# Fitting a nanobody to ubiquitin like domain containing CTD phosphatase 1

A strand, a neighbouring helix and loops bearing charged residues pose a mixed chemical problem: one binder must satisfy backbone hydrogen bonds, cover greasy side chains and accommodate charges. Here that surface belongs to ubiquitin like domain containing CTD phosphatase 1 from Boreoeutheria, and the binder is a nanobody. All structures are predicted, and every verdict on binding is computed from them rather than measured.

Target sequence: MALPIIVKWGGQEYSVTTLSEDDTVLDLKQFLKTLTGVLPERQKLLGLKVKGKPAENDVKLGALKLKPNTKIMMMGTREESLEDVLGPPPDNDDVVNDFDIEKFFLQH

Starting nanobody: QVKLEESGGGSVQTGGSLRLTCAASGRTSSIEAMGWFRQAPGKEREFVSGILWRAGATGYADSVKGRFTISRDNAKNTVDLQMNSLKPEDTAIYYCAAATRLRGLAERSSYTYWGQGTQVTVSS

Predicted structure:
Amino acid sequence: MALPIIVKWGGQEYSVTTLSEDDTVLDLKQFLKTLTGVLPERQKLLGLKVKGKPAENDVKLGALKLKPNTKIMMMGTREESLEDVLGPPPDNDDVVNDFDIEKFFLQH
Amino acid sequence: QVKLEESGGGSVQTGGSLRLTCAASGRTSSIEAMGWFRQAPGKEREFVSGILWRAGATGYADSVKGRFTISRDNAKNTVDLQMNSLKPEDTAIYYCAAATRLRGLAERSSYTYWGQGTQVTVSS
Repeated sequence: MALPIIVKWGGQEYSVTTLSEDDTVLDLKQFLKTLTGVLPERQKLLGLKVKGKPAENDVKLGALKLKPNTKIMMMGTREESLEDVLGPPPDNDDVVNDFDIEKFFLQH
Repeated sequence: QVKLEESGGGSVQTGGSLRLTCAASGRTSSIEAMGWFRQAPGKEREFVSGILWRAGATGYADSVKGRFTISRDNAKNTVDLQMNSLKPEDTAIYYCAAATRLRGLAERSSYTYWGQGTQVTVSS
């Protein structure tokens, strides 16, 4: 299967570059969750069909016979979270950088 | 902590090109994604482009797709935005951002660290 697969969602266009023919539609949905924040069960990938029916999650990507740079429309909504409203939590990188996490847990 | 510094902004005529660079320093091993956002006067900060730091997958706002290209150099801890075929509506302050806990490339809430911004002005 030729990569990348191009997915359009939410006014953006995303490239998917790390999947192979042996990966499944579910694997694609998991990767798209990383890019978009939309949970796999809330994703609808338009135009992915096997024998005229929408491809199920366990279908291998190789069975779809996608052309290079195939564009796929995704529909779906993210679940809203407190981070969307309040912003990201404080970055604990400073704690890790100045503080040994393993030693911290051993002390407490 | 991650520190981000943008460079490469400036003025250009319609149809011209600019290349923005963002250099990350500090605790860069925690970066999951880097992105560019922009803000025109009176508008909200909007997503332009982003890249997964290790996997290299990219995202682009539809308004810049085909004209802008994001790339990264993990050895130098930089991300570039090549901007071609610039239009007056691309005029904005461009901000580099880094996400250490990614929830979506285009989601502003993923990005904890931000640069100071660099002005891009495109004249007609």

Numbering runs sequentially along each chain, not by an antibody scheme. Every swap is made in the binder, on the current lead, which is initially the starting nanobody.

## 1. Position 105

Were the binder to carry L105->Q in CDR3, how would it fare against the current lead? Likely far worse. L105 rests against target Y14 and L35, and its backbone hydrogen-bonds to that of L35. With glutamine, no reliable binding pose emerges, suggesting that a polar amide suits this greasy patch poorly.

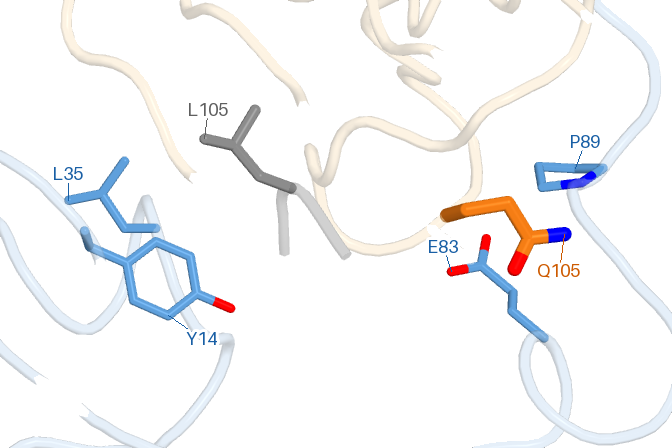
L105->Q overlaid on the earlier pose near target Y14 and L35, with the old side chain gray, the new one orange and target residues blue. The close-ups each come from a single predicted structure, whose polar contacts are dashed; the discussion ignores those that don't recur across predictions.

## 2. Position 105

Is L105->F tolerated without loss of predicted affinity? No, the predicted loss is large, and the binder cannot be placed with confidence. Phenylalanine is hydrophobic too, so the patch at target Y14 and L35 seems to need leucine's size and branched shape as well.

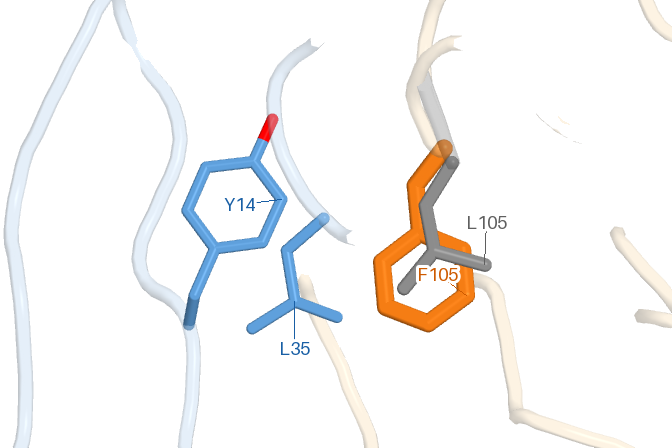
L105->F overlaid on the earlier pose beside target Y14 and L35.

## 3. Positions 56, 102 and 107

Could G56->E, L102->R and E107->S together weaken the modelled interaction? Yes, they likely weaken it greatly. In the current lead, G56 in CDR2 grazes target T17, while in CDR3 L102 grazes target T34 and E107 forms a salt bridge with target R78. The new design has no dependable pose, and no single swap can be blamed.

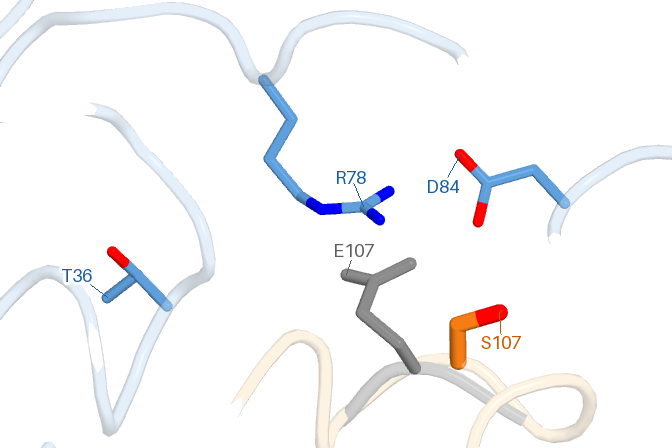
E107->S overlaid on the earlier pose near target T36, R78 and D84.

## 4. Positions 57, 101 and 109

Do A57->Q, R101->K and S109->H affect how the binder binds? They seem to: predicted binding weakens sharply, and the pose becomes uncertain. Before the swaps, A57 in CDR2 touches target F31 and L35, S109 in CDR3 hydrogen-bonds to target D84, and R101 has no consistent partner. Glutamine may crowd the helix, but its effect is not isolated.

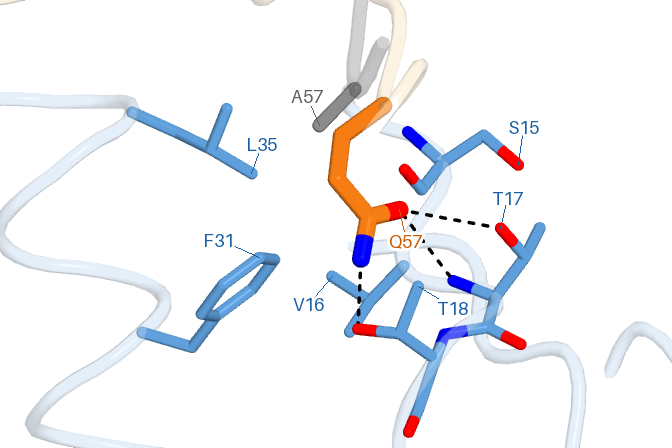
A57->Q among target S15, T17, F31 and L35.

## 5. Positions 52, 107 and 113

Do L52->M, E107->L and Y113->R make this a weaker binder? No, a stronger one is predicted, and all three are carried forward.

M52 in CDR2 keeps leucine's contacts with target F31, T34 and L35. L107 still lies against target R78, giving up the salt bridge but also removing a negative charge near target D84. R113 in CDR3 loses tyrosine's hydrogen bond to target D91 and has no stable partner in this model. Binder R103 loses its salt bridge to D84 and its close approach to the like-charged R78. Reduced repulsion may help, but the credit cannot be divided.

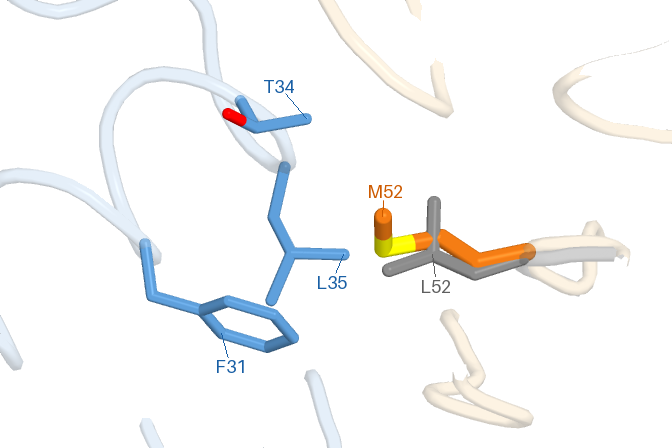
L52->M beside target F31, T34 and L35, with the old binder overlaid on the new pose.

## 6. Position 106

Is the A106->S design predicted to be the better binder? No, it is predicted to be far worse. A106 in CDR3 sits against target Q12, and with serine no trustworthy pose remains. The added hydroxyl may be hard to accommodate in a snug spot, though the contacts do not establish this.

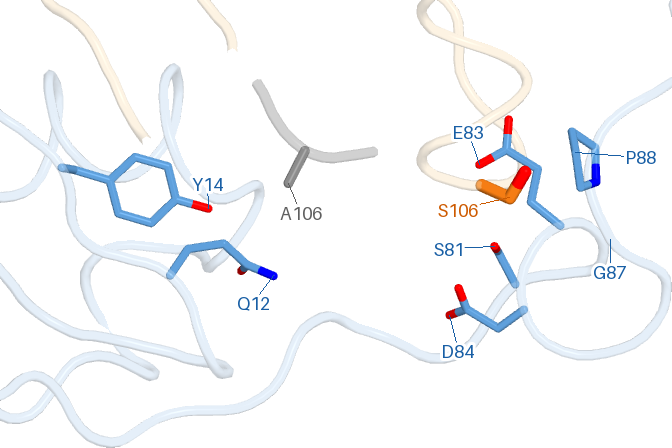
A106->S overlaid on the earlier pose near target Q12 and Y14.

## 7. Position 58

How would a binder carrying T58->Y in CDR2 fare? Likely better, and it becomes the current lead. The backbone hydrogen bond to target S15 stays, and tyrosine adds packing against that residue. A broad ring covering the strand plausibly outweighs the loss of a hydrogen bond between binder A55 and target T17.

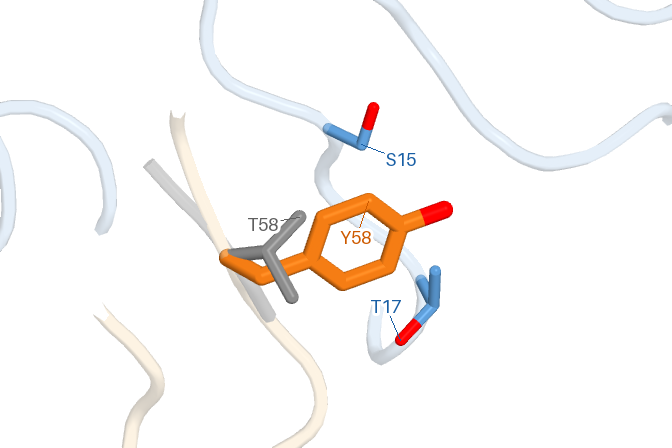
T58->Y beside target S15 and T17.

## 8. Position 57

Is A57->G tolerated without loss of predicted affinity? Yes, predicted affinity even improves, and the swap is kept. Alanine's contacts with target F31 and L35 give way to a backbone hydrogen bond with target T17. Binder Y58 now also reaches T17, and binder D62 reaches target Q12. Removing the methyl probably lets CDR2 settle closer along the strand.

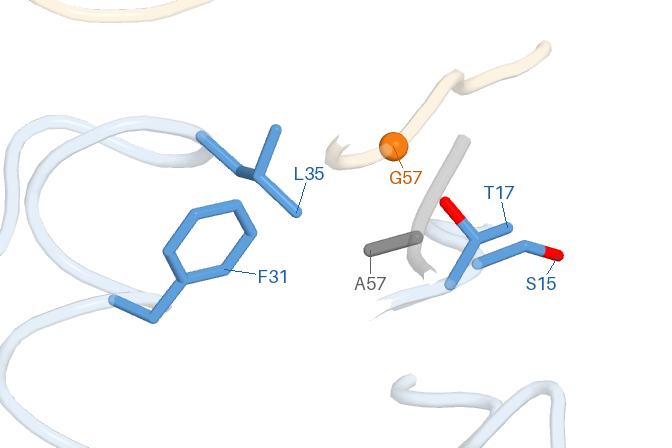
A57->G among target S15, T17, F31 and L35.

## 9. Position 56

Could G56->N weaken the interaction? Yes, a large weakening is expected. In the current lead, G56 hydrogen-bonds to target T17 through its backbone. Asparagine keeps those bonds and adds side-chain contact, while binder Y58 loses its packing on T17 and gains a hydrogen bond to target S15. These contacts hardly explain the size of the drop; the loop may need a backbone shape that glycine adopts most easily.

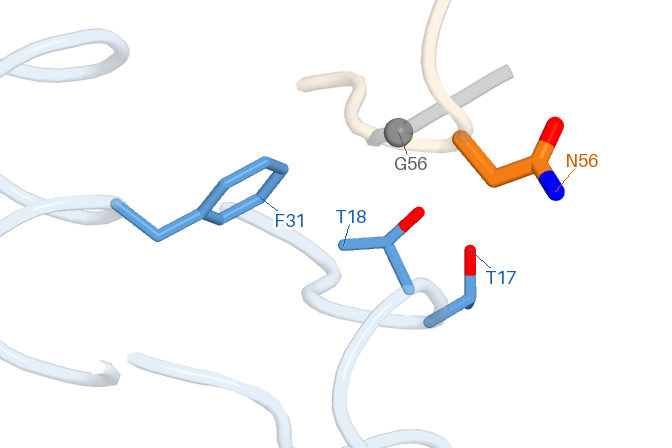
G56->N near target T17, T18 and F31.

## 10. Position 58

Does reverting Y58->T affect binding? It seems to: modelled binding weakens greatly. The backbone bond to target S15 survives, but the ring's packing on target S15 and T17 disappears, as does binder D62's contact with target Q12. Backbone pairing alone appears unable to replace that coverage.

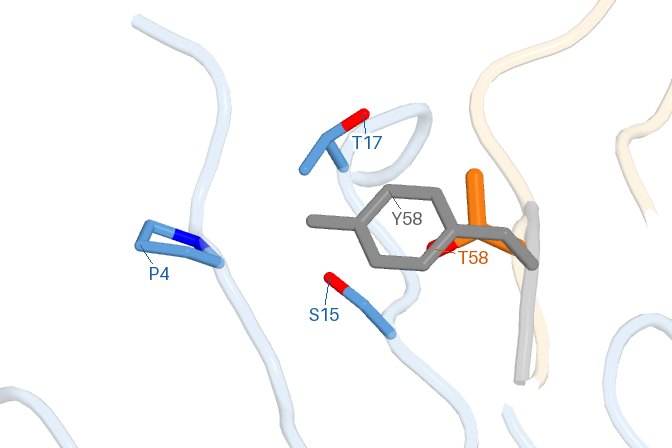
Y58->T near target P4, S15 and T17.

## 11. Position 104

Does G104->A in CDR3 make this a weaker binder? No, predicted binding is about unchanged, and the current lead stays. Glycine only brushes target residues T34 to G37, whereas alanine rests on T36 and the pose shifts. There seems to be room for a methyl at the helix end, but no net reward.

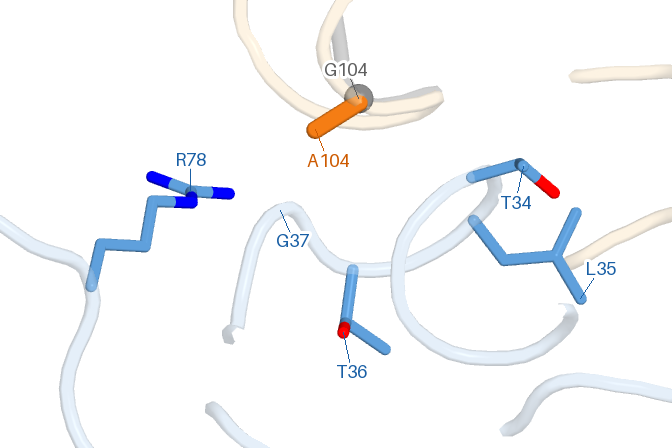
G104->A near target T34 to G37 and R78, with the old binder overlaid on the new pose.

## 12. Position 107

Is the L107->Y design predicted to bind better? No, it is predicted to be comparable, so leucine stays. Tyrosine keeps the contact with target R78, reaches target W9 and hydrogen-bonds to the backbone of target T36. Binder G104 gains a backbone bond to target T34, but binder R103 again lies near the like-charged R78, which may offset the gains.

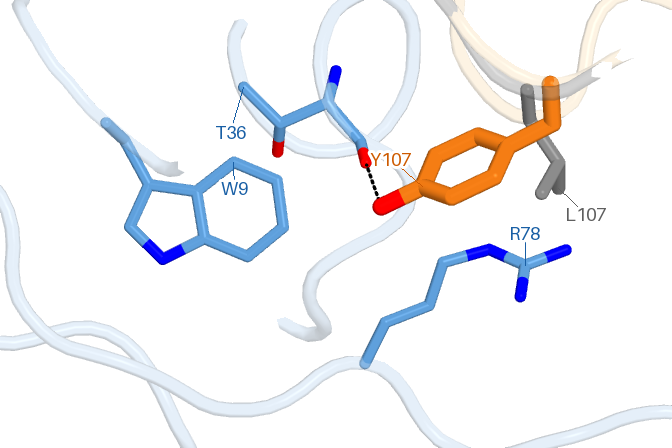
L107->Y among target W9, T36 and R78.

## 13. Positions 52, 58 and 101

With M52->L, Y58->T and R101->P, how would the binder fare? Likely far worse. L52 touches target F31, T34 and L35, and position 101 still has no regular partner. T58 loses the ring's packing on target S15 and T17, and binder D62 loses its salt bridge with target K8. Y58->T alone causes a large predicted drop, so it could suffice here, leaving the other swaps unresolved.

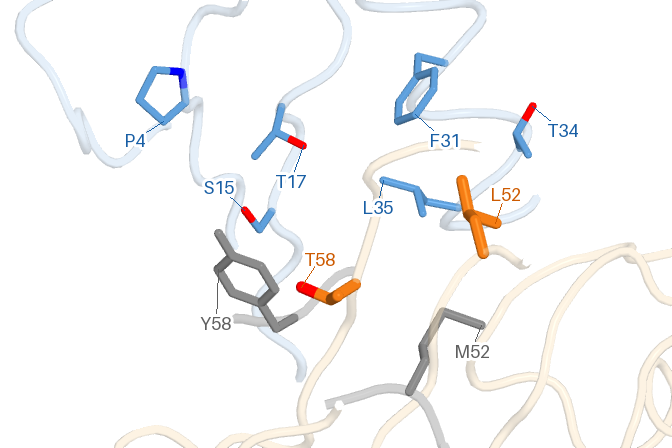
Y58->T and M52->L near target S15, T17, F31, T34 and L35.

## 14. Positions 27, 105 and 109

Are R27->D, L105->W and S109->L tolerated together? No, much predicted affinity is lost, along with any reliable pose. R27 in CDR1 has no lasting target contact, and S109 only skims target P88. Tryptophan in leucine's place at target Y14 and L35 is the natural suspect, given the results with glutamine and phenylalanine, but it is not tested alone.

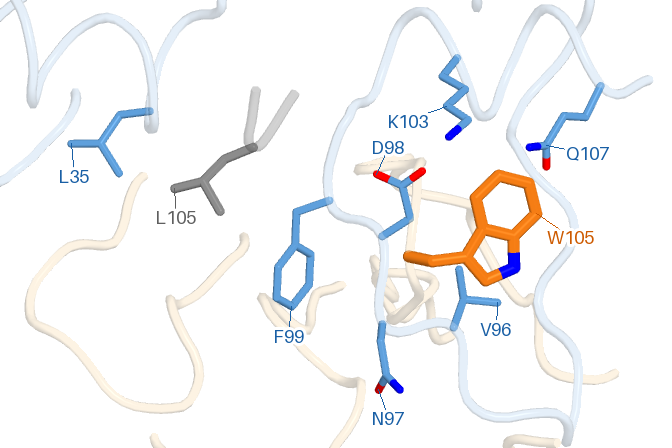
L105->W overlaid on the earlier pose, with target L35 and V96 to F99.

## 15. Position 56

Could G56->P weaken the interaction? Yes, it likely weakens it severely. The backbone hydrogen bonds to target T17 vanish, proline leans on target T18, and the pose shifts, taking binder Y58 off T17. Proline lacks an amide hydrogen and restricts the backbone; together with the asparagine result, this suggests a need for glycine's freedom.

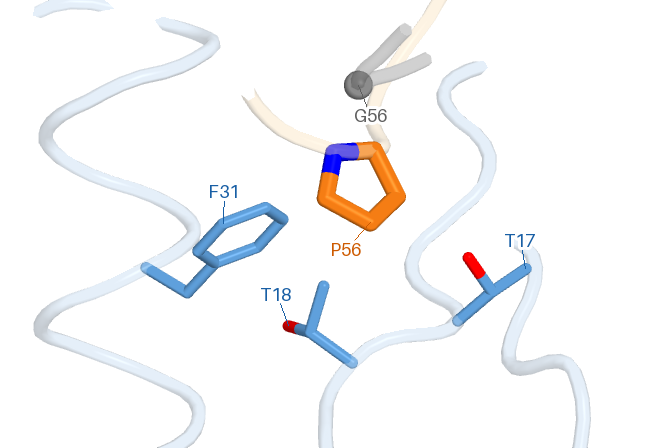
G56->P near target T17, T18 and F31.

## 16. Position 103

Does R103->K in CDR3 affect predicted binding? It doesn't appear to, and arginine is retained. Arginine's backbone hydrogen bond with target G37 is exchanged for a salt bridge from lysine to target E83. Either long, positive side chain seems acceptable near this acidic stretch.

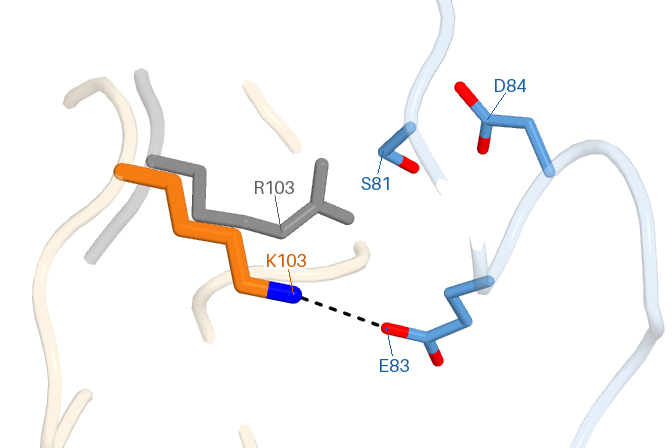
R103->K near target S81, E83 and D84.

## 17. Position 109

Does S109->R make this a weaker binder? Yes, far weaker in the prediction, with no convincing pose. Serine only just reaches target P88, so lost contacts explain little. Arginine may be too bulky here despite the target's acidic residues nearby; histidine and leucine also appear in designs that fare badly, though alongside other swaps.

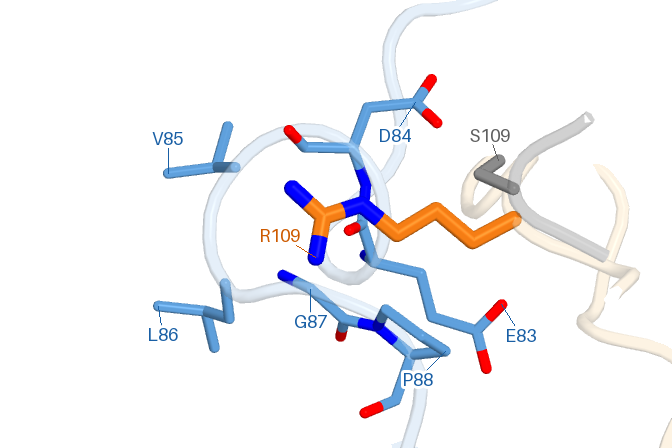
S109->R overlaid on the earlier pose beside target E83 to P88.

## 18. Position 58

Is the Y58->E design predicted to be the better binder? No, it is predicted to be worse, though by less than with threonine. Glutamate keeps the backbone bond to target S15 but loses the packing on target S15 and T17. Neither replacement appears to cover the strand as the ring does.

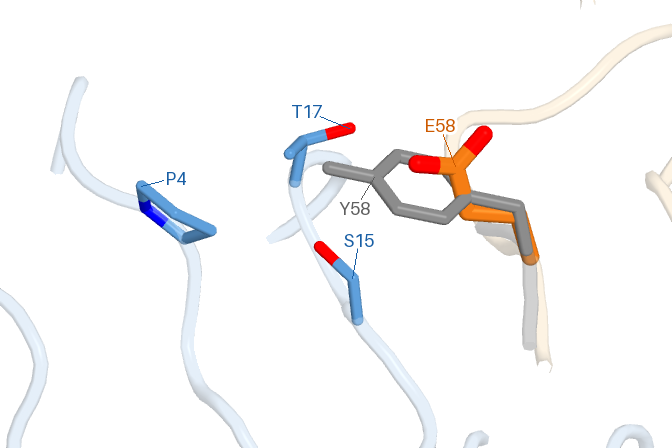
Y58->E near target P4, S15 and T17.

## What this target wants from a binder

The best design comes from step 8 and carries L52->M, A57->G, T58->Y, E107->L and Y113->R. It is predicted to bind far better than the start, with a confidently modelled interface.

Final nanobody: QVKLEESGGGSVQTGGSLRLTCAASGRTSSIEAMGWFRQAPGKEREFVSGIMWRAGGYGYADSVKGRFTISRDNAKNTVDLQMNSLKPEDTAIYYCAAATRLRGLALRSSYTRWGQGTQVTVSS

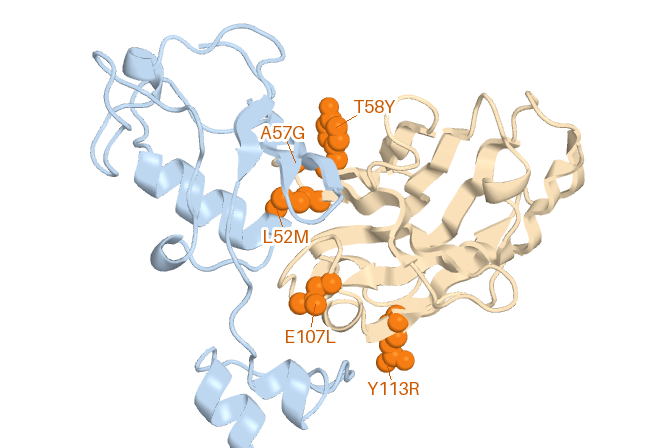
The whole final complex, with the target pale blue, the binder pale orange and side chains that differ from the start as orange spheres.

Along the target's strand and the adjoining loop, the predictions favor close backbone pairing: glycines at binder 56 and 57 bonding to T17, and tyrosine at 58 bonding to S15 while covering S15 and T17. The binder's framework extends this seam, with Y60 and K65 engaging target E13, and D62 engaging target K8 and G11, although these positions are never varied.

At the greasy patch, they favor leucine at binder 105 against target Y14 and L35, with alanine at 106 against target Q12. Binder M52 covers target F31 and L35, and binder R113 forms a salt bridge with target D91 in the final model, but neither one's benefit is isolated. There is latitude at binder 103 (arginine or lysine), 104 (glycine or alanine) and 107 (leucine or tyrosine).

The predictions disfavor replacing glycine at 56, removing the ring at 58, putting polar or aromatic residues at 105, adding a hydroxyl at 106 and placing arginine at 109. Extra contacts alone do not guarantee better predicted binding.